Nanobody changes at the surface of a UPF0231 family protein

An aspartate in a loop just ahead of a strand marks this site, and all three CDRs of the starting nanobody reach it. The target is a UPF0231 family protein from Oceanospirillaceae, possibly a single domain of it. Every structure and binding outcome here is a model's prediction, not a measurement.

Target sequence: MDYRFFYNERQLPCARLSMDHEAFGLWLTDELGADTEQLSRLLQAITSLEQGQQTDFQWQGRDFLLRLTRDDAEVIALVLLQDHSLEELEGEDLEFYDAESFAACGLDDFKELLSEWQEFLLD

Starting nanobody: EVQLQASGGGFVQPGGSLRLSCAASGYSLSFFNMGWFRQAPGKEREFVSAISYSSDGTTYYADSVKGRFTISRDNSKNTVYLQMNSLRAEDTATYYCAPPAVTSPDVSPSDVNYWGQGTQVTVSS

Predicted structure:
């Protein structure tokens, strides 16, 4: 994954991802942000998944649902999960998702993304 | 915002059974890990049971309810159930369904962002 971390004009940490991973950037910036306690919980959850201690993990934030399994990470905008949006999704190909509304990657890549975010926040 | 409604509570004698239901208006529950939590008067909410969204449908239980309670999911009805058997006085509480952060015995109610209305279960002779 290609990503860039920076502080904006208001000194808030931001992430931008490309190549159909833009939703991870929005999630890092707007949901997780600089909450290092939650970041630590997420990294612990990933370890538990890798060790087979649990089959999945989820975190429902204000605007996104994060879903983790042993193999995959997904971030899903909550508006897509409403009945009206779900009816449209069931009738349409997933390739029509806005890249700012849904992103997926392997759990290993997501772990690396979170670890790099953690290092960025600690500098 | 997802609003969940638990139902099916009531009065029951010790040793009795109840089945609770959890439904959501406007959202598909099939995308979420789902769980049951409870709160007795004057106590903190506590974890009861969870079921994962994955195809395996793995279930988890608090130690206090293992062997007595069974969580299940019916995605065709967009509903999650809690079958409660061998009820005891200490099971008296308001029961809530909610999407937990994890589907493990270590689930914390503090990680739940949205709580709906609960259903009262009273176990008394």

Numbering runs sequentially along each chain, without an antibody scheme. The aspartate is target D56, which hydrogen-bonds to binder N33, S52 and T103. CDR1 lies against target L65, L81 and Q82, CDR2 meets D56 and R67, and CDR3 follows the strand from F57 to Q60. Changes are always to the binder, and each variant is compared with the template, the best design up to that point.

Once Y53F+V107I is made, the binder is predicted to grip the target far more tightly than the starting design does. In CDR2, Y53 rests on target D56 and R67, and without the hydroxyl the ring also reaches Q58 and T69. CDR3 position 107 has no steady contact before or after. A better-seated ring is the likelier explanation, though neither change is tested alone. Both enter the template.

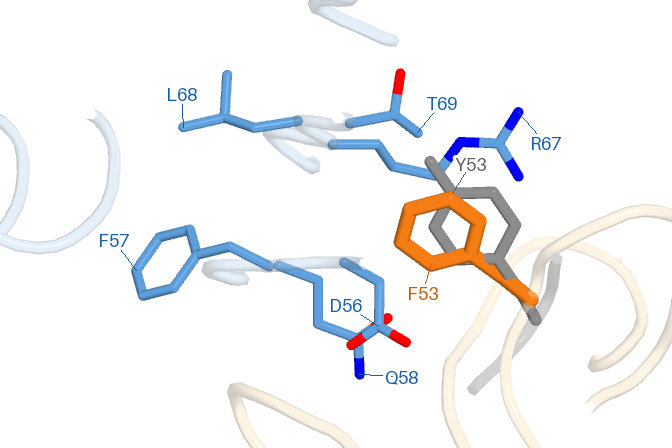
Y53F among target D56, Q58, R67 and T69, with the old side chain gray, the new one orange and target residues blue. In every panel, a dashed line is a polar contact in that particular model; only those that persist from model to model count as bonds in the text.

For the Y27E+N113L variant, the predicted strength of binding holds steady. In CDR1, glutamate gives up most of the tyrosine's packing on target L81 and Q82. In CDR3, N113 only grazes target W59, whereas leucine lies against Q58, and binder Y114 leaves target Q60. The losses and the gain may cancel, or may all matter little. The template is unchanged.

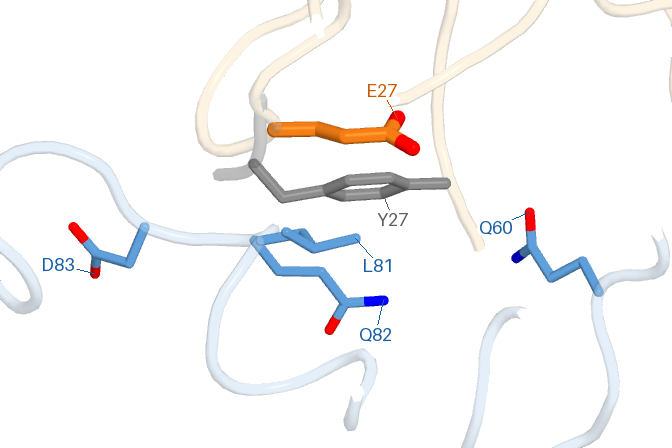
Y27E near target Q60, L81, Q82 and D83.

With S28N+S54T in place, modelled binding is stronger than for the template. CDR1 position 28 keeps its backbone hydrogen bond to target L81, and binder Y27 gains a hydrogen bond to Q82. In CDR2, S54 has no steady partner, while threonine brushes target T55, D56 and T69. These small shifts do not clearly explain the gain. Both changes are carried forward.

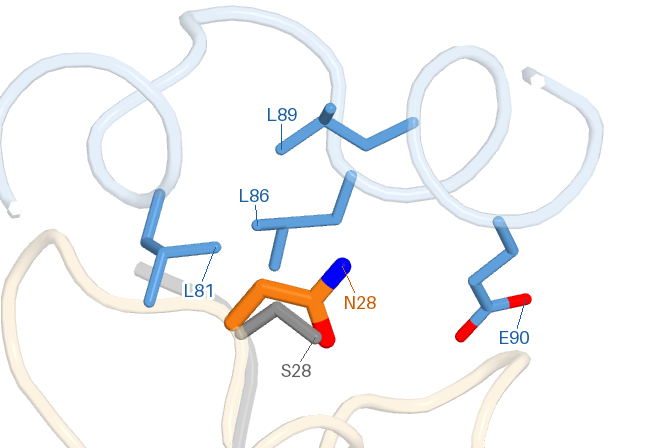
S28N near target L81, L86, L89 and E90.

Following S104A+S110D, predicted binding is essentially unaltered. Neither CDR3 position touches the target steadily, before or after, which is probably why a lost hydroxyl and an added charge make so little difference. The template keeps both serines.

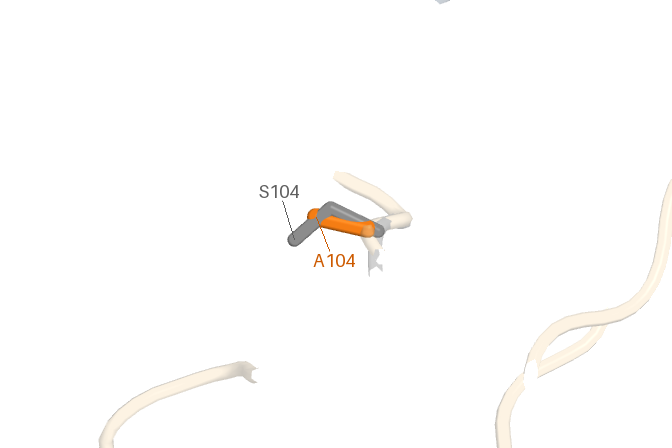
S104A, with no target residue close enough to be drawn.

Once Y27F+F32Y is made, the binder is expected to hold the target about as tightly as the template does. These CDR1 changes remove one hydroxyl and add another. F27 stays on target L78 but loses L81 and Q82, including the hydrogen bond to Q82. Y32 retains the packing on target L65 and L81, extends to Q58 and Q60, and hydrogen-bonds to Q60. The trade appears even, and neither change is kept.

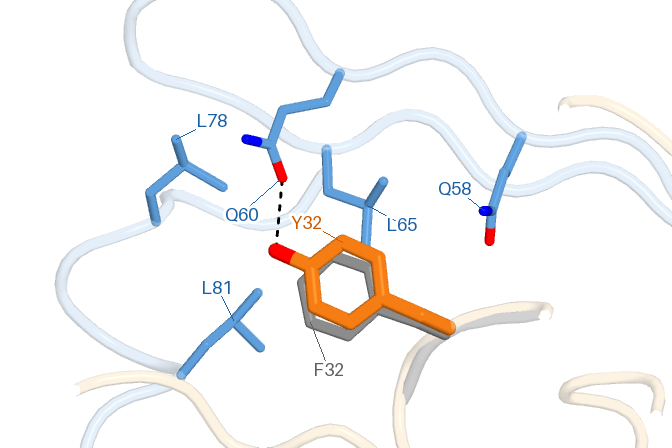
F32Y among target Q58, Q60, L65, L78 and L81.

For the N33S+V102W variant, the computed strength of binding grows. In CDR3, V102 touches only target Q54, whereas tryptophan lies against Q38, R41 and L42 on a helix and F57 and W59 on the strand. The broad indole plausibly covers greasy surface that valine cannot span. In CDR1, S33 keeps the backbone bond to target Q58 but lacks the asparagine's bond to D56.

The neighbours rearrange too. Binder T103 also releases target D56, framework Y60 bonds to it, and binder A101 moves its backbone pairing from target Q58 to Q60. The credit cannot be divided between the changes, and both join the template.

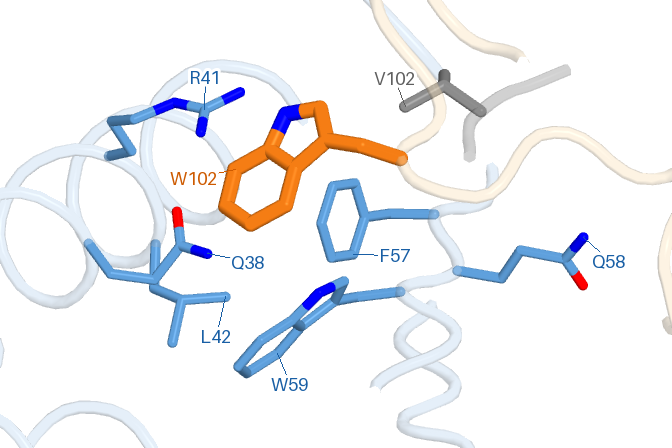
V102W with target Q38, R41, L42, F57 and W59, the old binder laid onto the new pose.

With F53R+P105T in place, predicted binding is far weaker than for the template. R53 forms a salt bridge with target D56 and bonds to the L68 backbone, but it loses the ring's packing on Q58 and T69 and brings positive charge close to R67. In CDR3, threonine loses the proline's contact with target Q54. Charge repulsion and a looser loop could each outweigh the salt bridge. The variant is dropped.

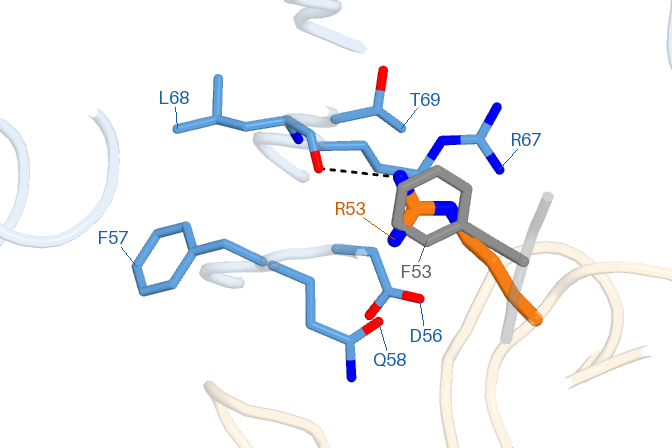
F53R near target D56, Q58, R67, L68 and T69.

Following Y27K+P100H, modelled binding is greatly reduced. K27 trades packing on target Q82 for a hydrogen bond to Q60. In CDR3, histidine loses the proline's backbone bond to target Q58, and binder A101 no longer pairs with Q60. Since the earlier variants at position 27 hold level, suspicion falls on the loss of P100, though lysine may contribute. The template stands.

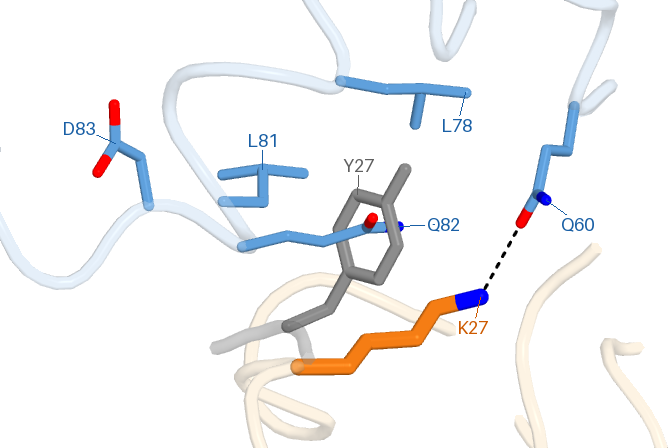
Y27K near target Q60, L78, L81 and Q82.

Once S33L+P105S is made, the binder is predicted to grip far more loosely, and the model finds no placement for it that can be trusted. In the template, S33 bonds through its backbone to target Q58 and P105 rests on target Q54. Leucine might crowd that polar spot and serine might slacken CDR3, but there are no reliable new contacts to check. Neither change is retained.

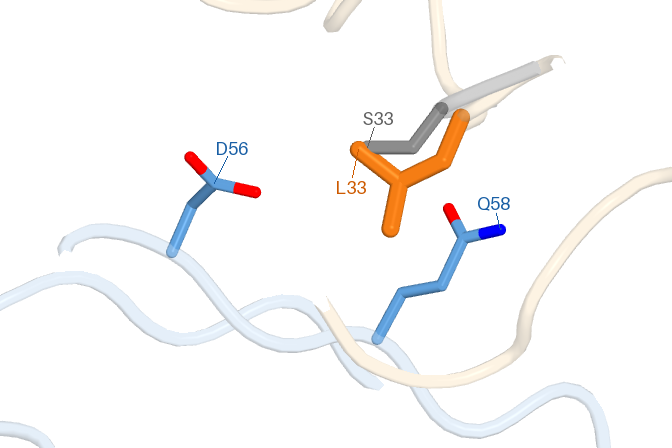
S33L beside target D56 and Q58, the variant laid onto the earlier design's pose.

For the F31Q+F53W variant, the expected strength of binding shrinks. In CDR1, Q31 keeps the backbone bond to target R67 and adds another hydrogen bond to it, but loses the ring's contact with L94. W53 stays on target D56, R67 and T69 and bonds to the F57 backbone, yet leaves Q58. The added polar contacts apparently fail to repay the lost packing. Both phenylalanines stay in the template.

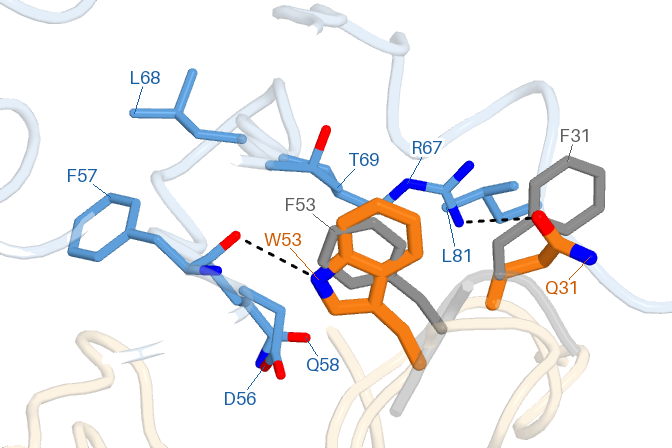
F53W and F31Q with target D56, F57, Q58, R67, T69 and L81.

With A101I+W102I in place, computed binding is much weaker than for the template. I102 reaches only target Q54 and F57, abandoning the helix and W59. I101 leans on target F57, and its backbone pairing slips from Q60 back to Q58. CDR3 seems to return toward its earlier arrangement, with hydrophobicity alone a poor substitute for the indole's reach. The variant is set aside.

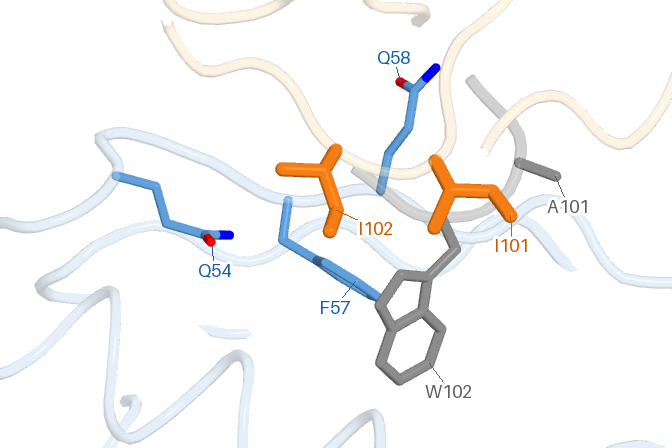
W102I and A101I near target Q54, F57 and Q58, the old binder laid onto the new pose.

Following P100R+P105Y, predicted binding is sharply reduced. R100 preserves the backbone bond to target Q58, but Y105 finds no steady partner in place of Q54. Binder A101 loses its pairing with target Q60, and W102 comes off L42. Proline restricts the backbone, so these two may hold the intervening residues in position. The template keeps both prolines.

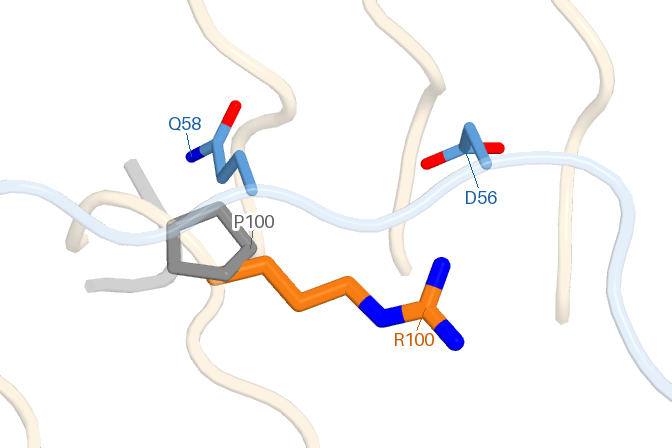
P100R near target D56 and Q58.

Once S52V+P100V is made, the binder is expected to hold on far more loosely than the template does. In CDR2, valine sets a nonpolar group against target D56 where serine offers a hydrogen bond, and binder Y60 also loses its bond to D56. V100 still bonds to target Q58, but the A101 pairing with target Q60 goes. A poorly partnered carboxylate and a disturbed CDR3 are both plausible costs. Neither change is adopted.

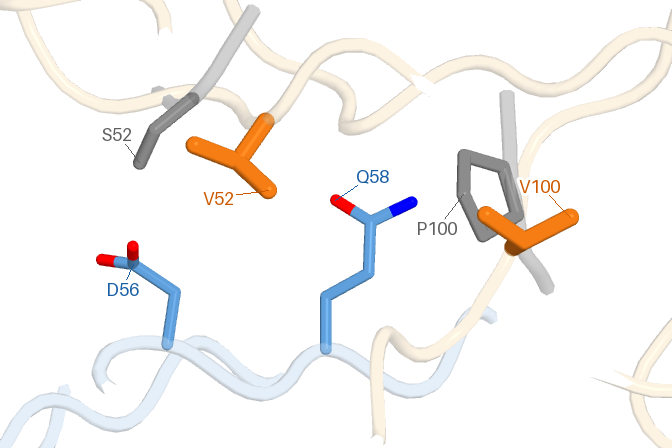
S52V and P100V near target D56 and Q58.

For the S52R+P105L variant, the modelled strength of binding falls steeply. R52 makes a salt bridge with target D56, and L105 lies against target Q53 and Q54, both reasonable on paper. However, binder Y60 loses its bond to D56, and binder T103 leaves target F57. Arginine may be too bulky here, and leucine may replace the proline's contact without its stiffness. The template is unchanged.

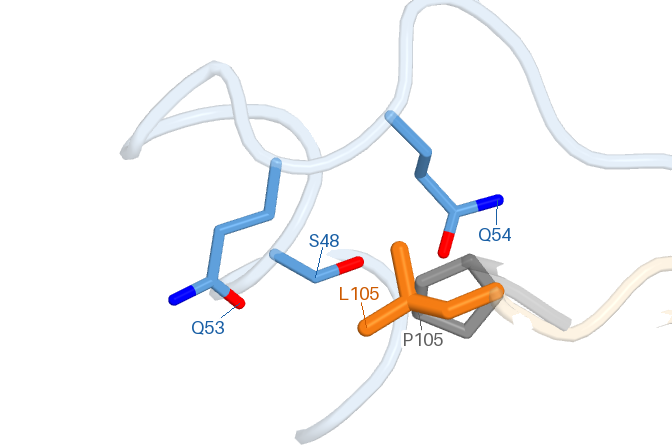
P105L near target S48, Q53 and Q54.

With S52K+W102R in place, predicted binding is far weaker than for the template. K52 bonds to target T55 and lies against D56 without forming a salt bridge, and the bond from binder Y60 to D56 disappears. R102 touches only target Q54, forfeiting all the tryptophan's contacts. A positive side chain probably suits neither the nonpolar patch nor neighbouring target R41. The variant goes no further.

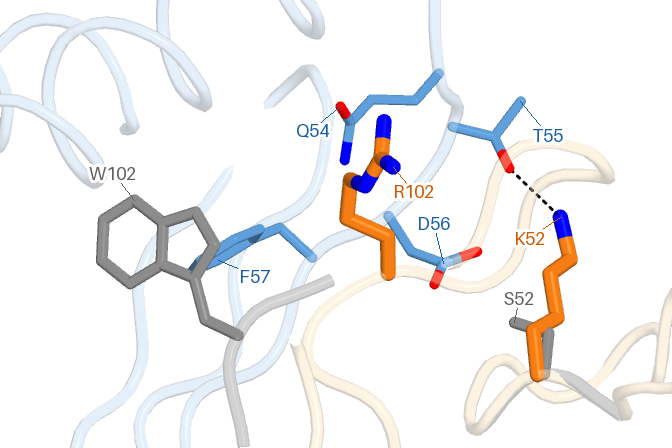
W102R and S52K near target Q54, T55, D56 and F57, the old binder laid onto the new pose.

Following W102G+T103V, computed binding is reduced. Glycine has no side chain to cover the tryptophan's patch and only skims target Q54, D56 and F57. T103 bonds to the backbone of target Q54 and Q58, whereas V103 pairs with the backbone of T55 and D56. This new pairing may explain why the drop is milder than in the other variants that replace W102. Neither change is kept.

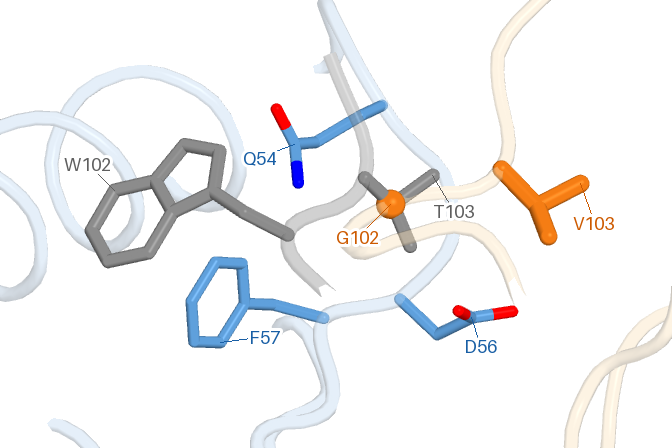
W102G and T103V near target Q54, D56 and F57, the old binder laid onto the new pose.

Once F53L+P105N is made, the binder is predicted to grip much more loosely than the template does. Leucine makes only glancing contact with target D56, Q58 and R67 and misses T69, suggesting that a flat ring fits this surface better. N105 loses target Q54, as does the backbone of binder T103. Either change could account for the drop, and the template stands.

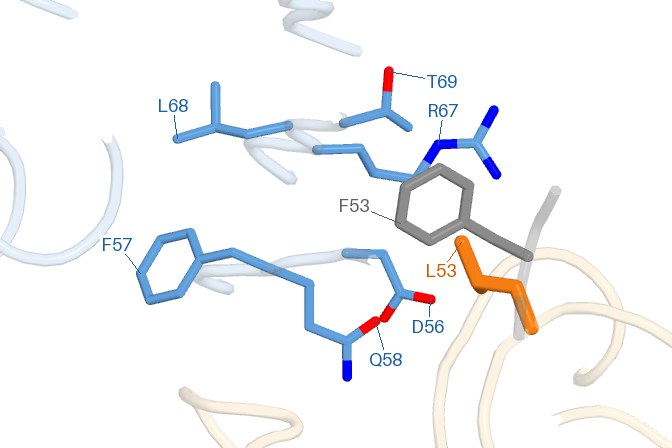
F53L among target D56, Q58, R67 and T69.

For the P99H+A101M variant, the predicted strength of binding declines. CDR3 position 99 has only faint contact with target Q58 and Q60, before and after. M101, like I101, rests on target F57 and pairs with Q58 instead of Q60, while binder F31 and F32 lose target L94 and L78 respectively. A larger residue at 101 may push the loop out of register. The variant is not retained.

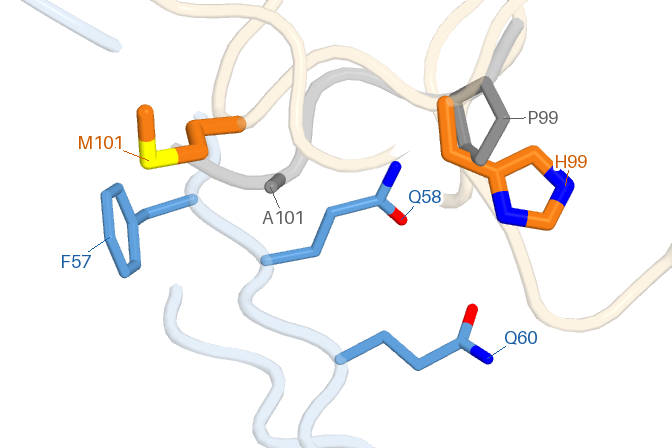
A101M and P99H near target F57, Q58 and Q60, the old binder laid onto the new pose.

The best design overall carries S28N+N33S+Y53F+S54T+V102W+V107I. It is predicted to bind far more strongly than the starting nanobody, and its interface is modelled with confidence.

Final nanobody: EVQLQASGGGFVQPGGSLRLSCAASGYNLSFFSMGWFRQAPGKEREFVSAISFTSDGTTYYADSVKGRFTISRDNSKNTVYLQMNSLRAEDTATYYCAPPAWTSPDISPSDVNYWGQGTQVTVSS

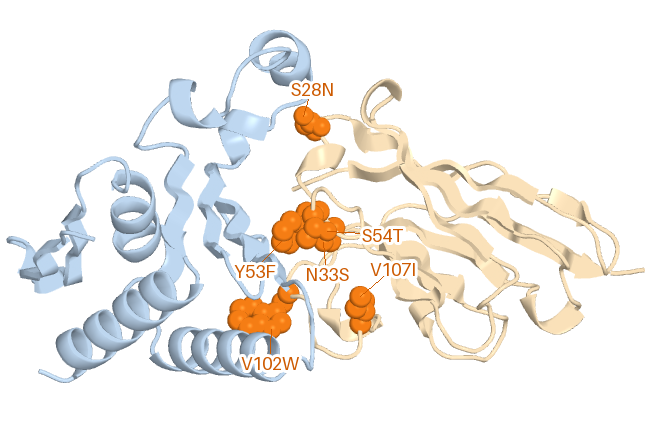
The whole final complex, with the target pale blue, the binder pale orange and side chains that differ from the start as orange spheres.

The predictions favor aromatic side chains on three parts of this target: tryptophan at binder position 102 across target Q38, R41, L42, F57 and W59; phenylalanine at 53 over target D56, Q58, R67 and T69; and rings at 31 and 32 against target L65, L78, L81 and L94. Around target D56 they favor neutral hydrogen-bond donors, binder S52 and Y60, with a small S33 nearby. Along the target strand they favor a small A101 pairing with Q60, T103 pairing with Q58, and prolines at 100 and 105. Binder positions 27, 104, 110 and 113 look more forgiving.

The predictions disfavor positive side chains at 52, 53 or 102, even when a salt bridge to target D56 forms, as well as bulk at 52 or 101, a smaller residue at 102, and replacement of P100 or P105. Because the changes all come in pairs, these single-position preferences remain inferences.